Editing a minibinder against a polyketide cyclase/dehydrase

Target, a polyketide cyclase/dehydrase: MTGTEKRSRHIGVHIDRPVDEVYAYASDPANLPAWARGLGGSIEKRGEQWVAESSPMGRVVVSFAPLNAFGVLDHDVTLPSGETVHNPFRVIADGAGTEAVFTLRRQPGTTDAEFERDAAMVVADLVRLKELLETAVSA

Starting minibinder, 89 residues: MRRREELTPEEREEEREEEEEVREEVRELIELFERYEGYLDELPYGISALRSYKTKKQLYEMLSNLIKYYEGKSPDFARALRRLRRRVR

The predicted pose of the binder on its target:
């Protein structure tokens, strides 16, 4: 029985930019390679799907929740194995800024040390998103 | 075509045994990644991505993709991946 693996971690970062700005950036899948690692540096729209062809693991498919007014950035990632991972992701107003919150779900069989390393990688991704948005020069 | 819940008890046990063998092989892969600073950071979910693979077929395909990606970056790492893949079939 492996039911004890259900622990989640809600990992947040404060971004000193308005929530609508953060949502507009993070909701565009074309921006993913700039801040989220693991996609091989590019992603392209293929029909109704977004596909990263050059990831180290092979072809990865990303599907976002529909655009919405509630800060929902939930997305599914399908690995070449055929496994689909659902990632809850939210942006929430926090004063004049934003709290971005990613929910990392523990994979069955993952040790505590392995989970902490995965959590650290999520933190690093969120920090990159924060840095991009807080230091961005309007294009 | 046969759904998972239609497996015989013997087929279910074989599946569990394969999953355990794959988990052992994945552990070795993780240890290999830890010896090469920064390579684990290039994976979509780091360690979780590696542990999502449950069958020998899936693991073989993942190793093949990793070999292709890394062979130009690190011949030593690619060679180690090839040794591991040989054991998986």
């Amino acid at each position: 029985m492996t039911g004890t693996e259900k622990r989640s971690r809600h990992i947040g970062v404060h971004i000193d930019r308005p929530v609508d700005e953060v949502y507009a950036y993070a909701s565009d899948p074309a921006n993913l390679p700039a801040w989220a690692r693991g996609l091989g540096g590019s992603i392209e729209k293929r029909g109704e799907q977004w596909v990263a062809e050059s990831s180290p693991m092979g072809r990865v498919v990303v599907s976002f929740a529909p655009l919405n007014a509630f800060g929902v950035l939930d997305h599914d990632v399908t690995l070449p194995s055929g496994e689909t991972v659902h990632n809850p992701f939210r942006v929430i107003a926090d004063g004049a800024g934003t709290e971005a919150v990613f929910t990392l779900r523990r994979q069955p069989g993952t040790t505590d040390a392995e989970f902490e390393r995965d959590a650290a990688m999520v933190v690093a991704d969120l920090v990159r998103l924060k840095e991009l948005l807080e230091t961005a020069v309007s294009a | 075509m046969r759904r998972r819940e239609e497996l015989t008890p013997e087929e279910r046990e074989e599946e569990r045994e394969e999953e355990e063998e794959v988990r052992e092989e994945v552990r070795e892969l993780i240890e290999l990644f830890e010896r090469y600073e920064g390579y684990l950071d290039e994976l979509p979910y780091g360690i979780s991505a590696l542990r999502s693979y449950k069958t020998k077929k899936q693991l073989y395909e993942m190793l093949s993709n990793l070999i292709k990606y890394y062979e130009g970056k690190s011949p030593d790492f690619a060679r180690a991946l090839r040794r591991l893949r040989r054991r998986v079939r």

The target site combined a nonpolar surface, formed by loop residues P56 and M57 and strand residues V60, V77, L79 and V85, with a charged helix bearing E114, R117 and D118. The binder met it mainly through helix 3, the preceding loop and helix 4. Below, residues belong to the binder unless assigned to the target. All structures and outcomes were computed predictions, and none was confirmed by experiment.

(1) The edits I30->K/D41->F/S48->R/L66->Y were predicted to diminish binding greatly relative to the starting design. No reliable pose emerged. Originally, loop residue D41 formed a salt bridge with target R37, and S48 in helix 3 hydrogen-bonded to target D118. Phenylalanine cannot form that bridge, and arginine may have been too long for serine's place, although the effects could not be separated.

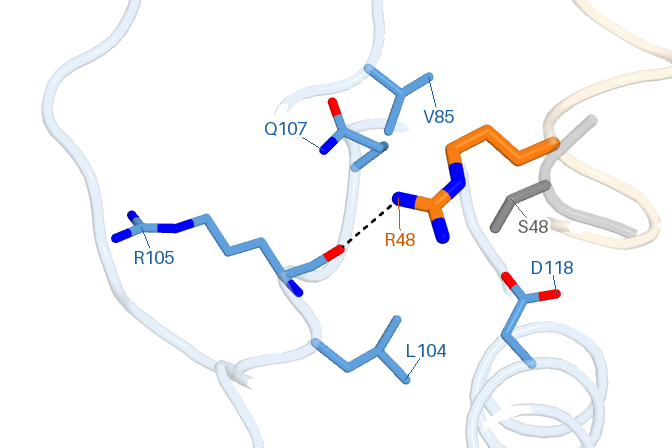
S48->R near target R105, Q107 and D118, with the old side chain gray, the new one orange and target residues blue. Each close-up shows one of several predicted models, with close polar atoms joined by dashes; the text goes by what most predictions agree on, which may be fewer bonds.

(2) R23->M/R27->M/L40->D/L43->I diminished predicted binding. In the loop, L43 had rested against target P56 and M57, whereas I43 lay against target R117 and M121. Position 40 still only grazed target M121, and positions 23 and 27 in helix 2 made no lasting contact. Weaker coverage of the nonpolar surface was a plausible cause.

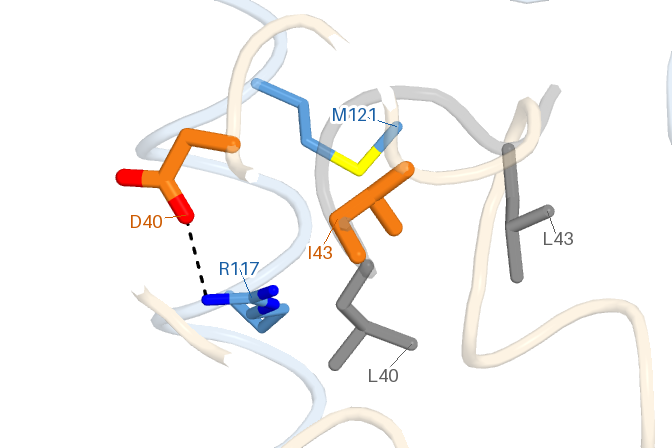
L43->I/L40->D near target R117 and M121, with the old binder overlaid on the new pose.

(3) S52->W, in helix 3, left predicted binding about the same. Serine had touched target E83, while tryptophan reached target L79, V85 and Q107. Elsewhere, D41 lost its salt bridge to target R37 and Q58 its hydrogen bond to target S81, perhaps offsetting the added packing. The starting design remained the running best.

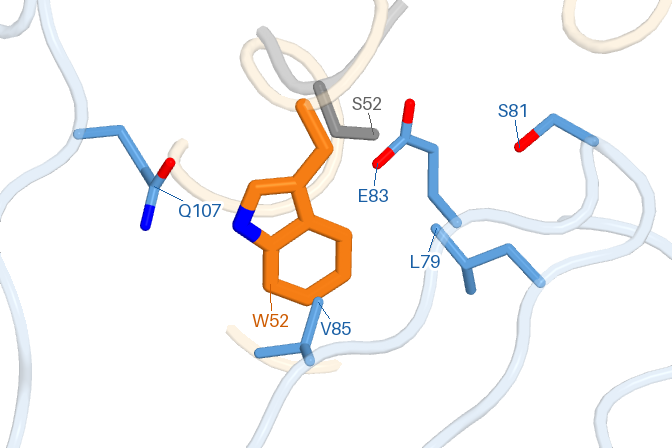
S52->W among target L79, E83, V85 and Q107.

(4) S52->T was predicted to boost binding, and this design became the running best. Threonine kept the contact with target E83 and added target L79, while Y45 gained a hydrogen bond to the backbone of target R105. Tryptophan had also reached target L79 without benefit, so the advantage may have lain in doing so with a small side chain that retained a hydroxyl.

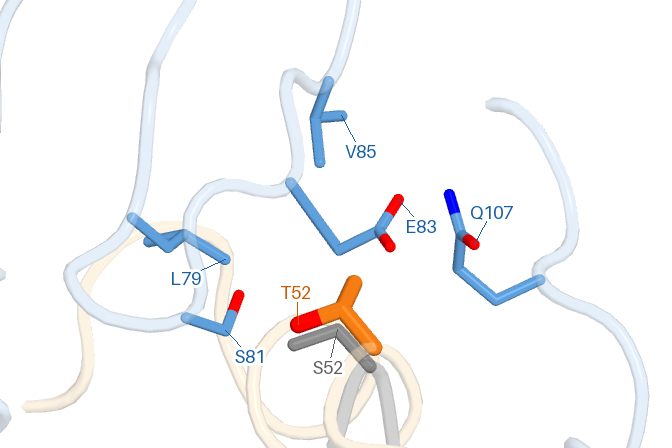
S52->T beside target L79, S81 and E83.

(5) With R51->K in helix 3, predicted binding diminished. Lysine preserved the salt bridge to target E114 and hydrogen-bonded to the backbone of target G109, against which arginine had rested. However, P44 lost contact with target V60 and L79. Charge alone seemed insufficient, and arginine's broader head may have seated the binder better.

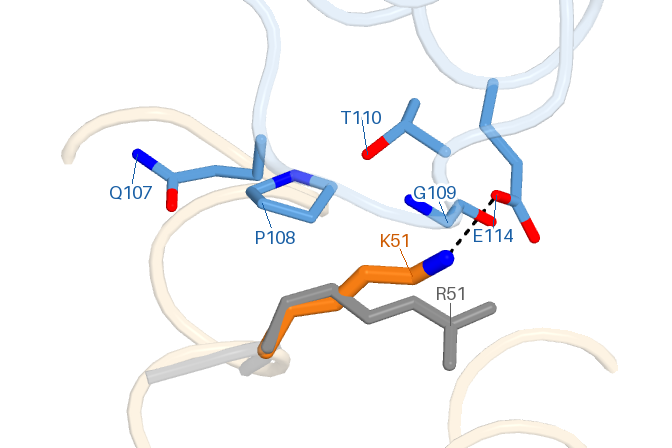
R51->K near target G109 and E114.

(6) L66->M, in helix 4, made no appreciable difference to predicted binding. The backbone hydrogen bond with target P56 survived, although packing against that proline was lost. Gains elsewhere, including a salt bridge from E37 to target R117, may have balanced the losses. The edit was not kept.

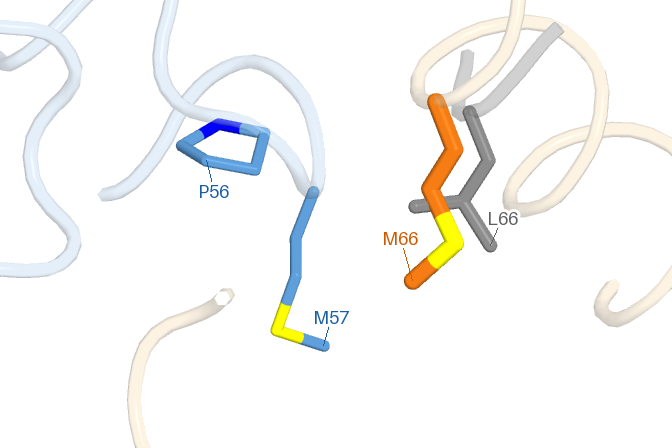
L66->M beside target P56 and M57.

(7) Predicted binding diminished sharply with E34->I/R51->P/T52->W/K54->M. The binder could not be placed with confidence. The edits removed the charges that had paired E34, in helix 2, with target R117 and R51 with target E114, while loop residue K54 had lacked a steady partner. Proline might also have distorted helix 3, but no single edit could be blamed.

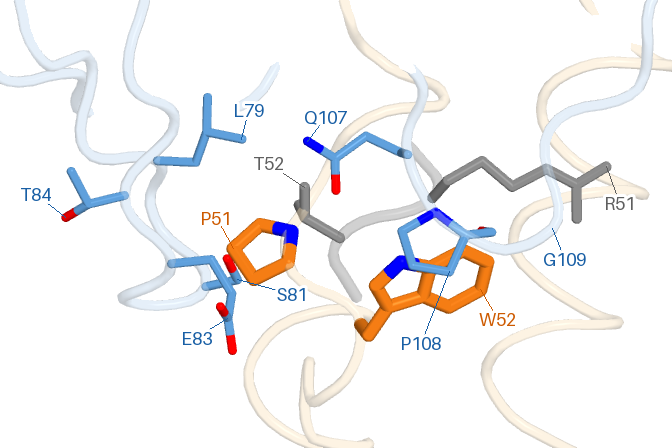
T52->W/R51->P overlaid on the earlier pose, near target L79, E83 and G109.

(8) I30->Q/L50->R/Y53->R/Q58->V was predicted to diminish binding severely, and the pose became uncertain. L50 in helix 3 and Y53 in the next loop had both leaned on target M57, and Y53 and Q58 had hydrogen-bonded to the backbone of target S81. Arginines probably suited the nonpolar methionine poorly, and valine had no side-chain donor to replace that of glutamine.

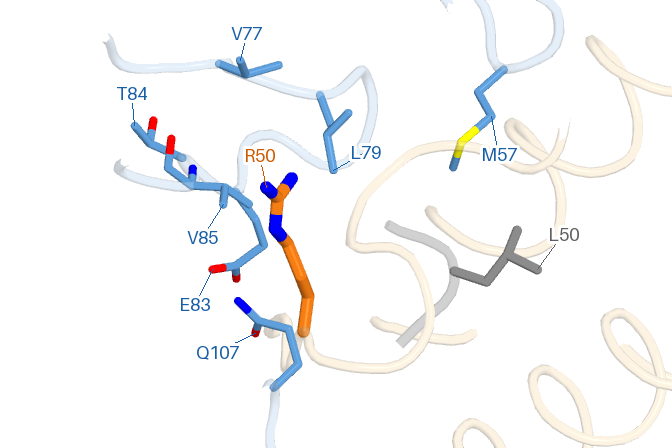
L50->R overlaid on the earlier pose, near target M57, L79 and V85.

(9) The single edit L50->W diminished predicted binding. Tryptophan touched target M57 as leucine had, but L43 lost that same partner and P44 lost target V60. The larger ring may have displaced the neighboring loop, which would explain why more hydrophobic surface did not help.

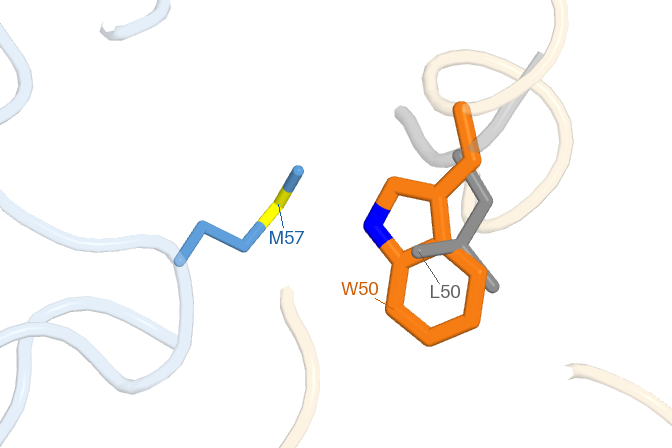
L50->W beside target M57.

(10) Y45->M, in the loop before helix 3, boosted predicted binding and was carried forward with T52. Tyrosine had contacted target V85 and N87 and hydrogen-bonded to the backbone of target R105. Methionine instead settled against target V77, L79 and V85. A flexible, nonpolar chain apparently suited these aliphatic strand residues, though a new salt bridge from D41 to target R117 may have contributed.

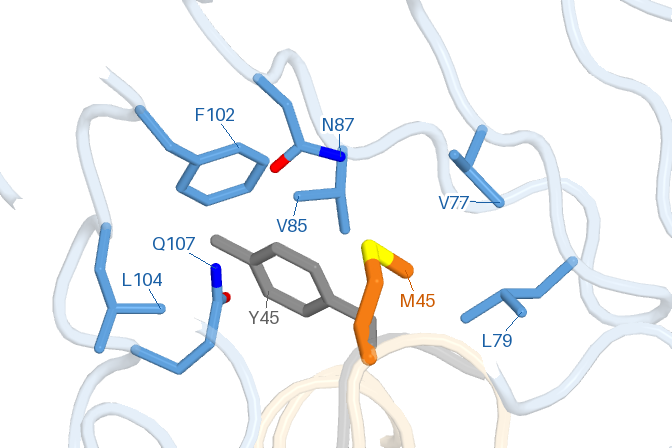
Y45->M among target V77, L79, V85 and N87.

(11) For R23->V/A49->K/R51->K/Q58->L, the prediction was greatly diminished binding, with no dependable pose. A49 in helix 3 had fitted against target M57 and L79, a setting unlikely to welcome a long, charged lysine. Leucine could not reproduce the hydrogen bond from Q58 to target E83, and lysine at 51 had already been unfavorable alone. Several penalties may therefore have accumulated.

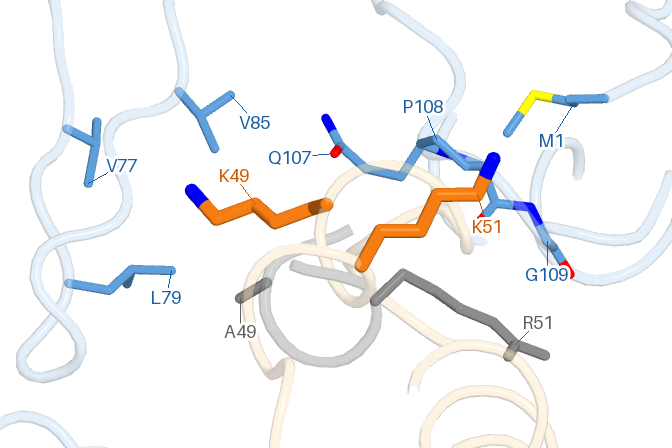
R51->K/A49->K overlaid on the earlier pose, near target L79, Q107 and G109.

(12) Predicted binding was essentially unchanged by S74->D, which was not retained. Neither side chain at this loop position made steady contact with the target. Elsewhere, E34 replaced D41 as the salt-bridge partner of target R117, apparently an even exchange.

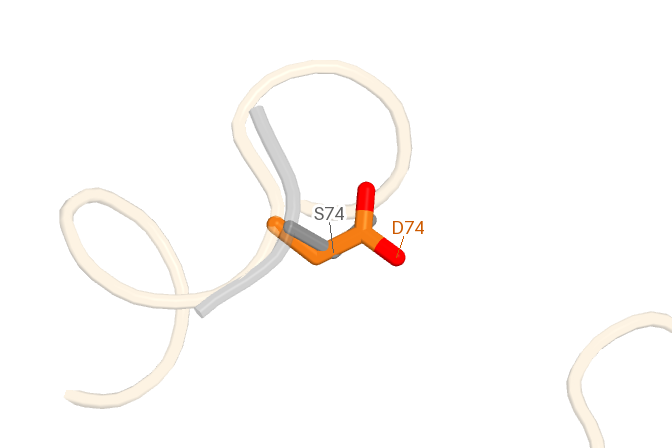
S74->D, with no target residue close enough to draw.

(13) R16->E neither boosted nor diminished predicted binding noticeably, so the running best stood. This position in helix 2 had no stable partner on the target before or after, which probably explained its tolerance of a charge reversal.

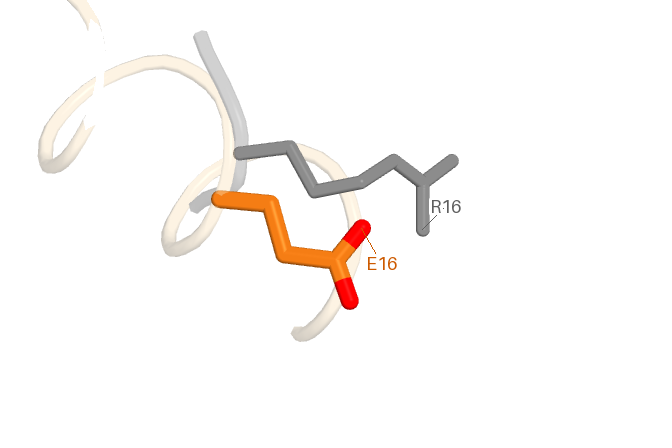
R16->E, with no target residue within drawing range.

(14) The combination Y53->F/Q58->N/M62->S/L66->M was predicted to boost binding and became the running best. F53 preserved the ring's contacts with target M57 and S81. In helix 4, N58 hydrogen-bonded to the backbone of target S81, where glutamine had bonded to target E83. S62 replaced packing against target M57 with a hydrogen bond to its backbone. M66 moved its packing from target P56 to M57 and made a backbone hydrogen bond with the proline. Shorter polar side chains may have let the helix fit the target's loops more closely. The credit belonged to the set, since only L66->M had been tested alone, with little effect in an earlier background.

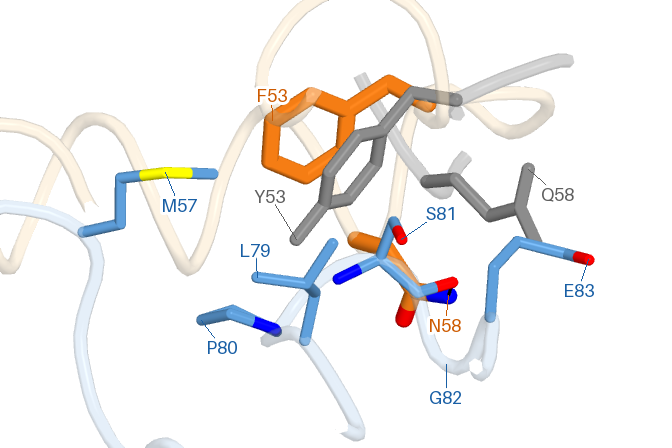
Y53->F/Q58->N near target M57, S81 and E83.

(15) D41->E/I47->V/F53->A/Y69->F markedly diminished predicted binding. A53 lost the ring's contacts with target M57 and S81, and E41 merely brushed target R37, with which aspartate had formed a salt bridge. By contrast, V47 kept isoleucine's contacts along the target helix, and F69 still met target P56. Positions 53 and 41 were thus the likelier causes, although neither edit was isolated.

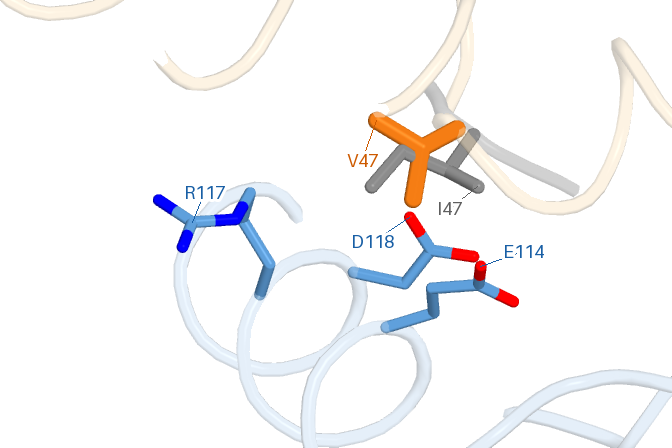
I47->V beside target E114, R117 and D118.

(16) After P44->F, predicted binding stayed about level. This loop proline had touched target G38, M57, V60 and L79. Phenylalanine exchanged target M57 and L79 for L39 and V77 and added a backbone hydrogen bond to target G38. One nonpolar fit seemed about as good as the other, and proline was retained.

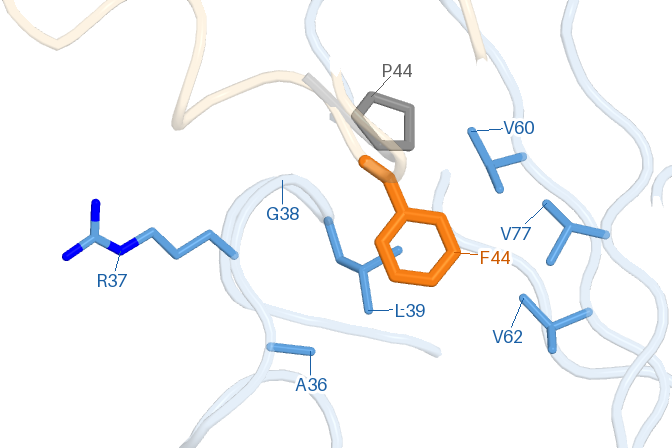
P44->F among target G38, L39, V60 and V77.

(17) The design carrying L43->F/P44->F/S48->Q/T52->S was predicted to have much diminished binding. The pose shifted, and although F43 still met target P56 and M57, F44 now lay against target M121, V122 and D125. Q48 lost serine's hydrogen bonding to target D118, and S52 only skimmed target L79 and E83. Because F44 had been tolerated alone, the loss probably arose from the other edits or their combination with it.

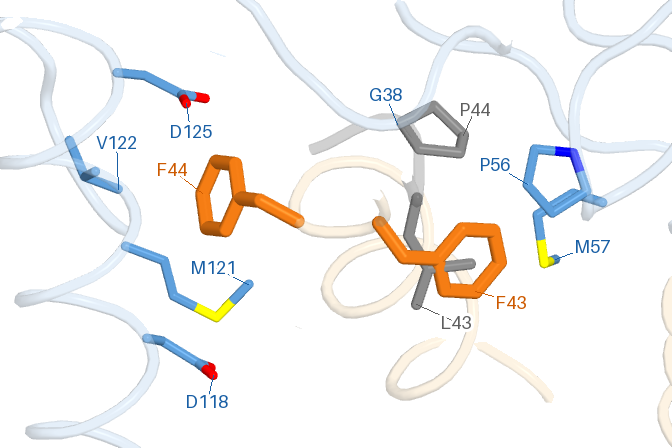
P44->F/L43->F near target P56, M57, M121 and V122, with the old binder overlaid on the new pose.

(18) I30->V, in helix 2, had little effect on predicted binding and was set aside. Valine touched target E114 just as isoleucine had, suggesting that the extra carbon contributed little.

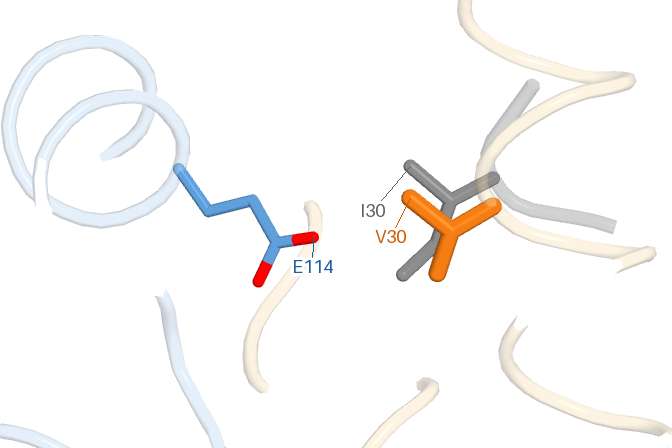
I30->V beside target E114.

(19) D41->N/P44->Q/N58->H/Y70->A was predicted to diminish binding greatly, and no trustworthy pose was found. Asparagine removed the charge that had paired with target R37, and glutamine put a polar group where proline had met a nonpolar surface. In helix 4, histidine may have disturbed the hydrogen bond to target S81, while alanine removed a ring that had touched target P56. Any of these could have contributed.

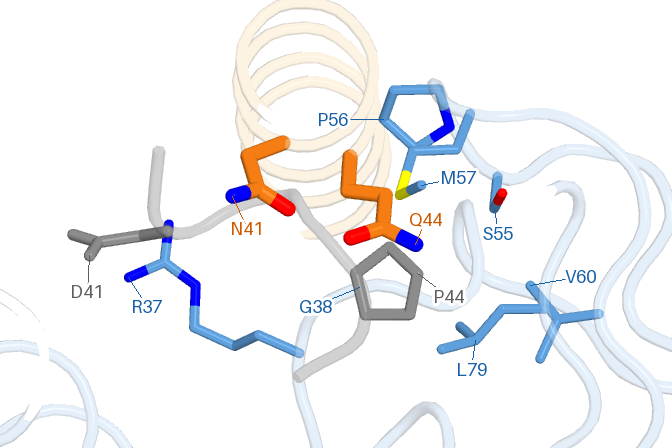
P44->Q/D41->N overlaid on the earlier pose, near target R37, G38, M57 and V60.

The best overall was design 14, which differed from the start by Y45->M/S52->T/Y53->F/Q58->N/M62->S/L66->M. Together these edits were predicted to boost binding greatly, and the interface was modelled with confidence.

Final minibinder: MRRREELTPEEREEEREEEEEVREEVRELIELFERYEGYLDELPMGISALRTFKTKKNLYESLSNMIKYYEGKSPDFARALRRLRRRVR

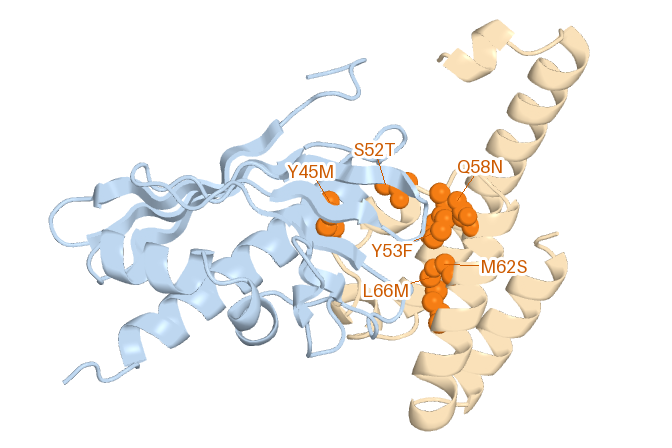
The final complex, with the target pale blue, the binder pale orange and side chains that differ from the start as orange spheres.

The predictions favored a binder that covered target P56, M57 and the nearby strands with well-fitted nonpolar side chains: leucine at 43 and 50, proline or phenylalanine at 44, methionine at 45, alanine at 49 and an aromatic ring at 53. Small polar residues completed the fit, with threonine at 52 and, as part of a set, asparagine at 58 and serine at 62 bonding to the target backbone. Of these choices, M45 and T52 had the clearest support, each having helped as a single edit. The favored design also paired D41 with target R37, S48 with target D118 and R51 with target E114.

The predictions disfavored tryptophan at 50 and lysine at 51. With less certainty, because the edits came in groups, they also argued against charges at 49, 50 or 53, long side chains at 48, a polar residue at 44, and loss of the aspartate at 41 or the ring at 53.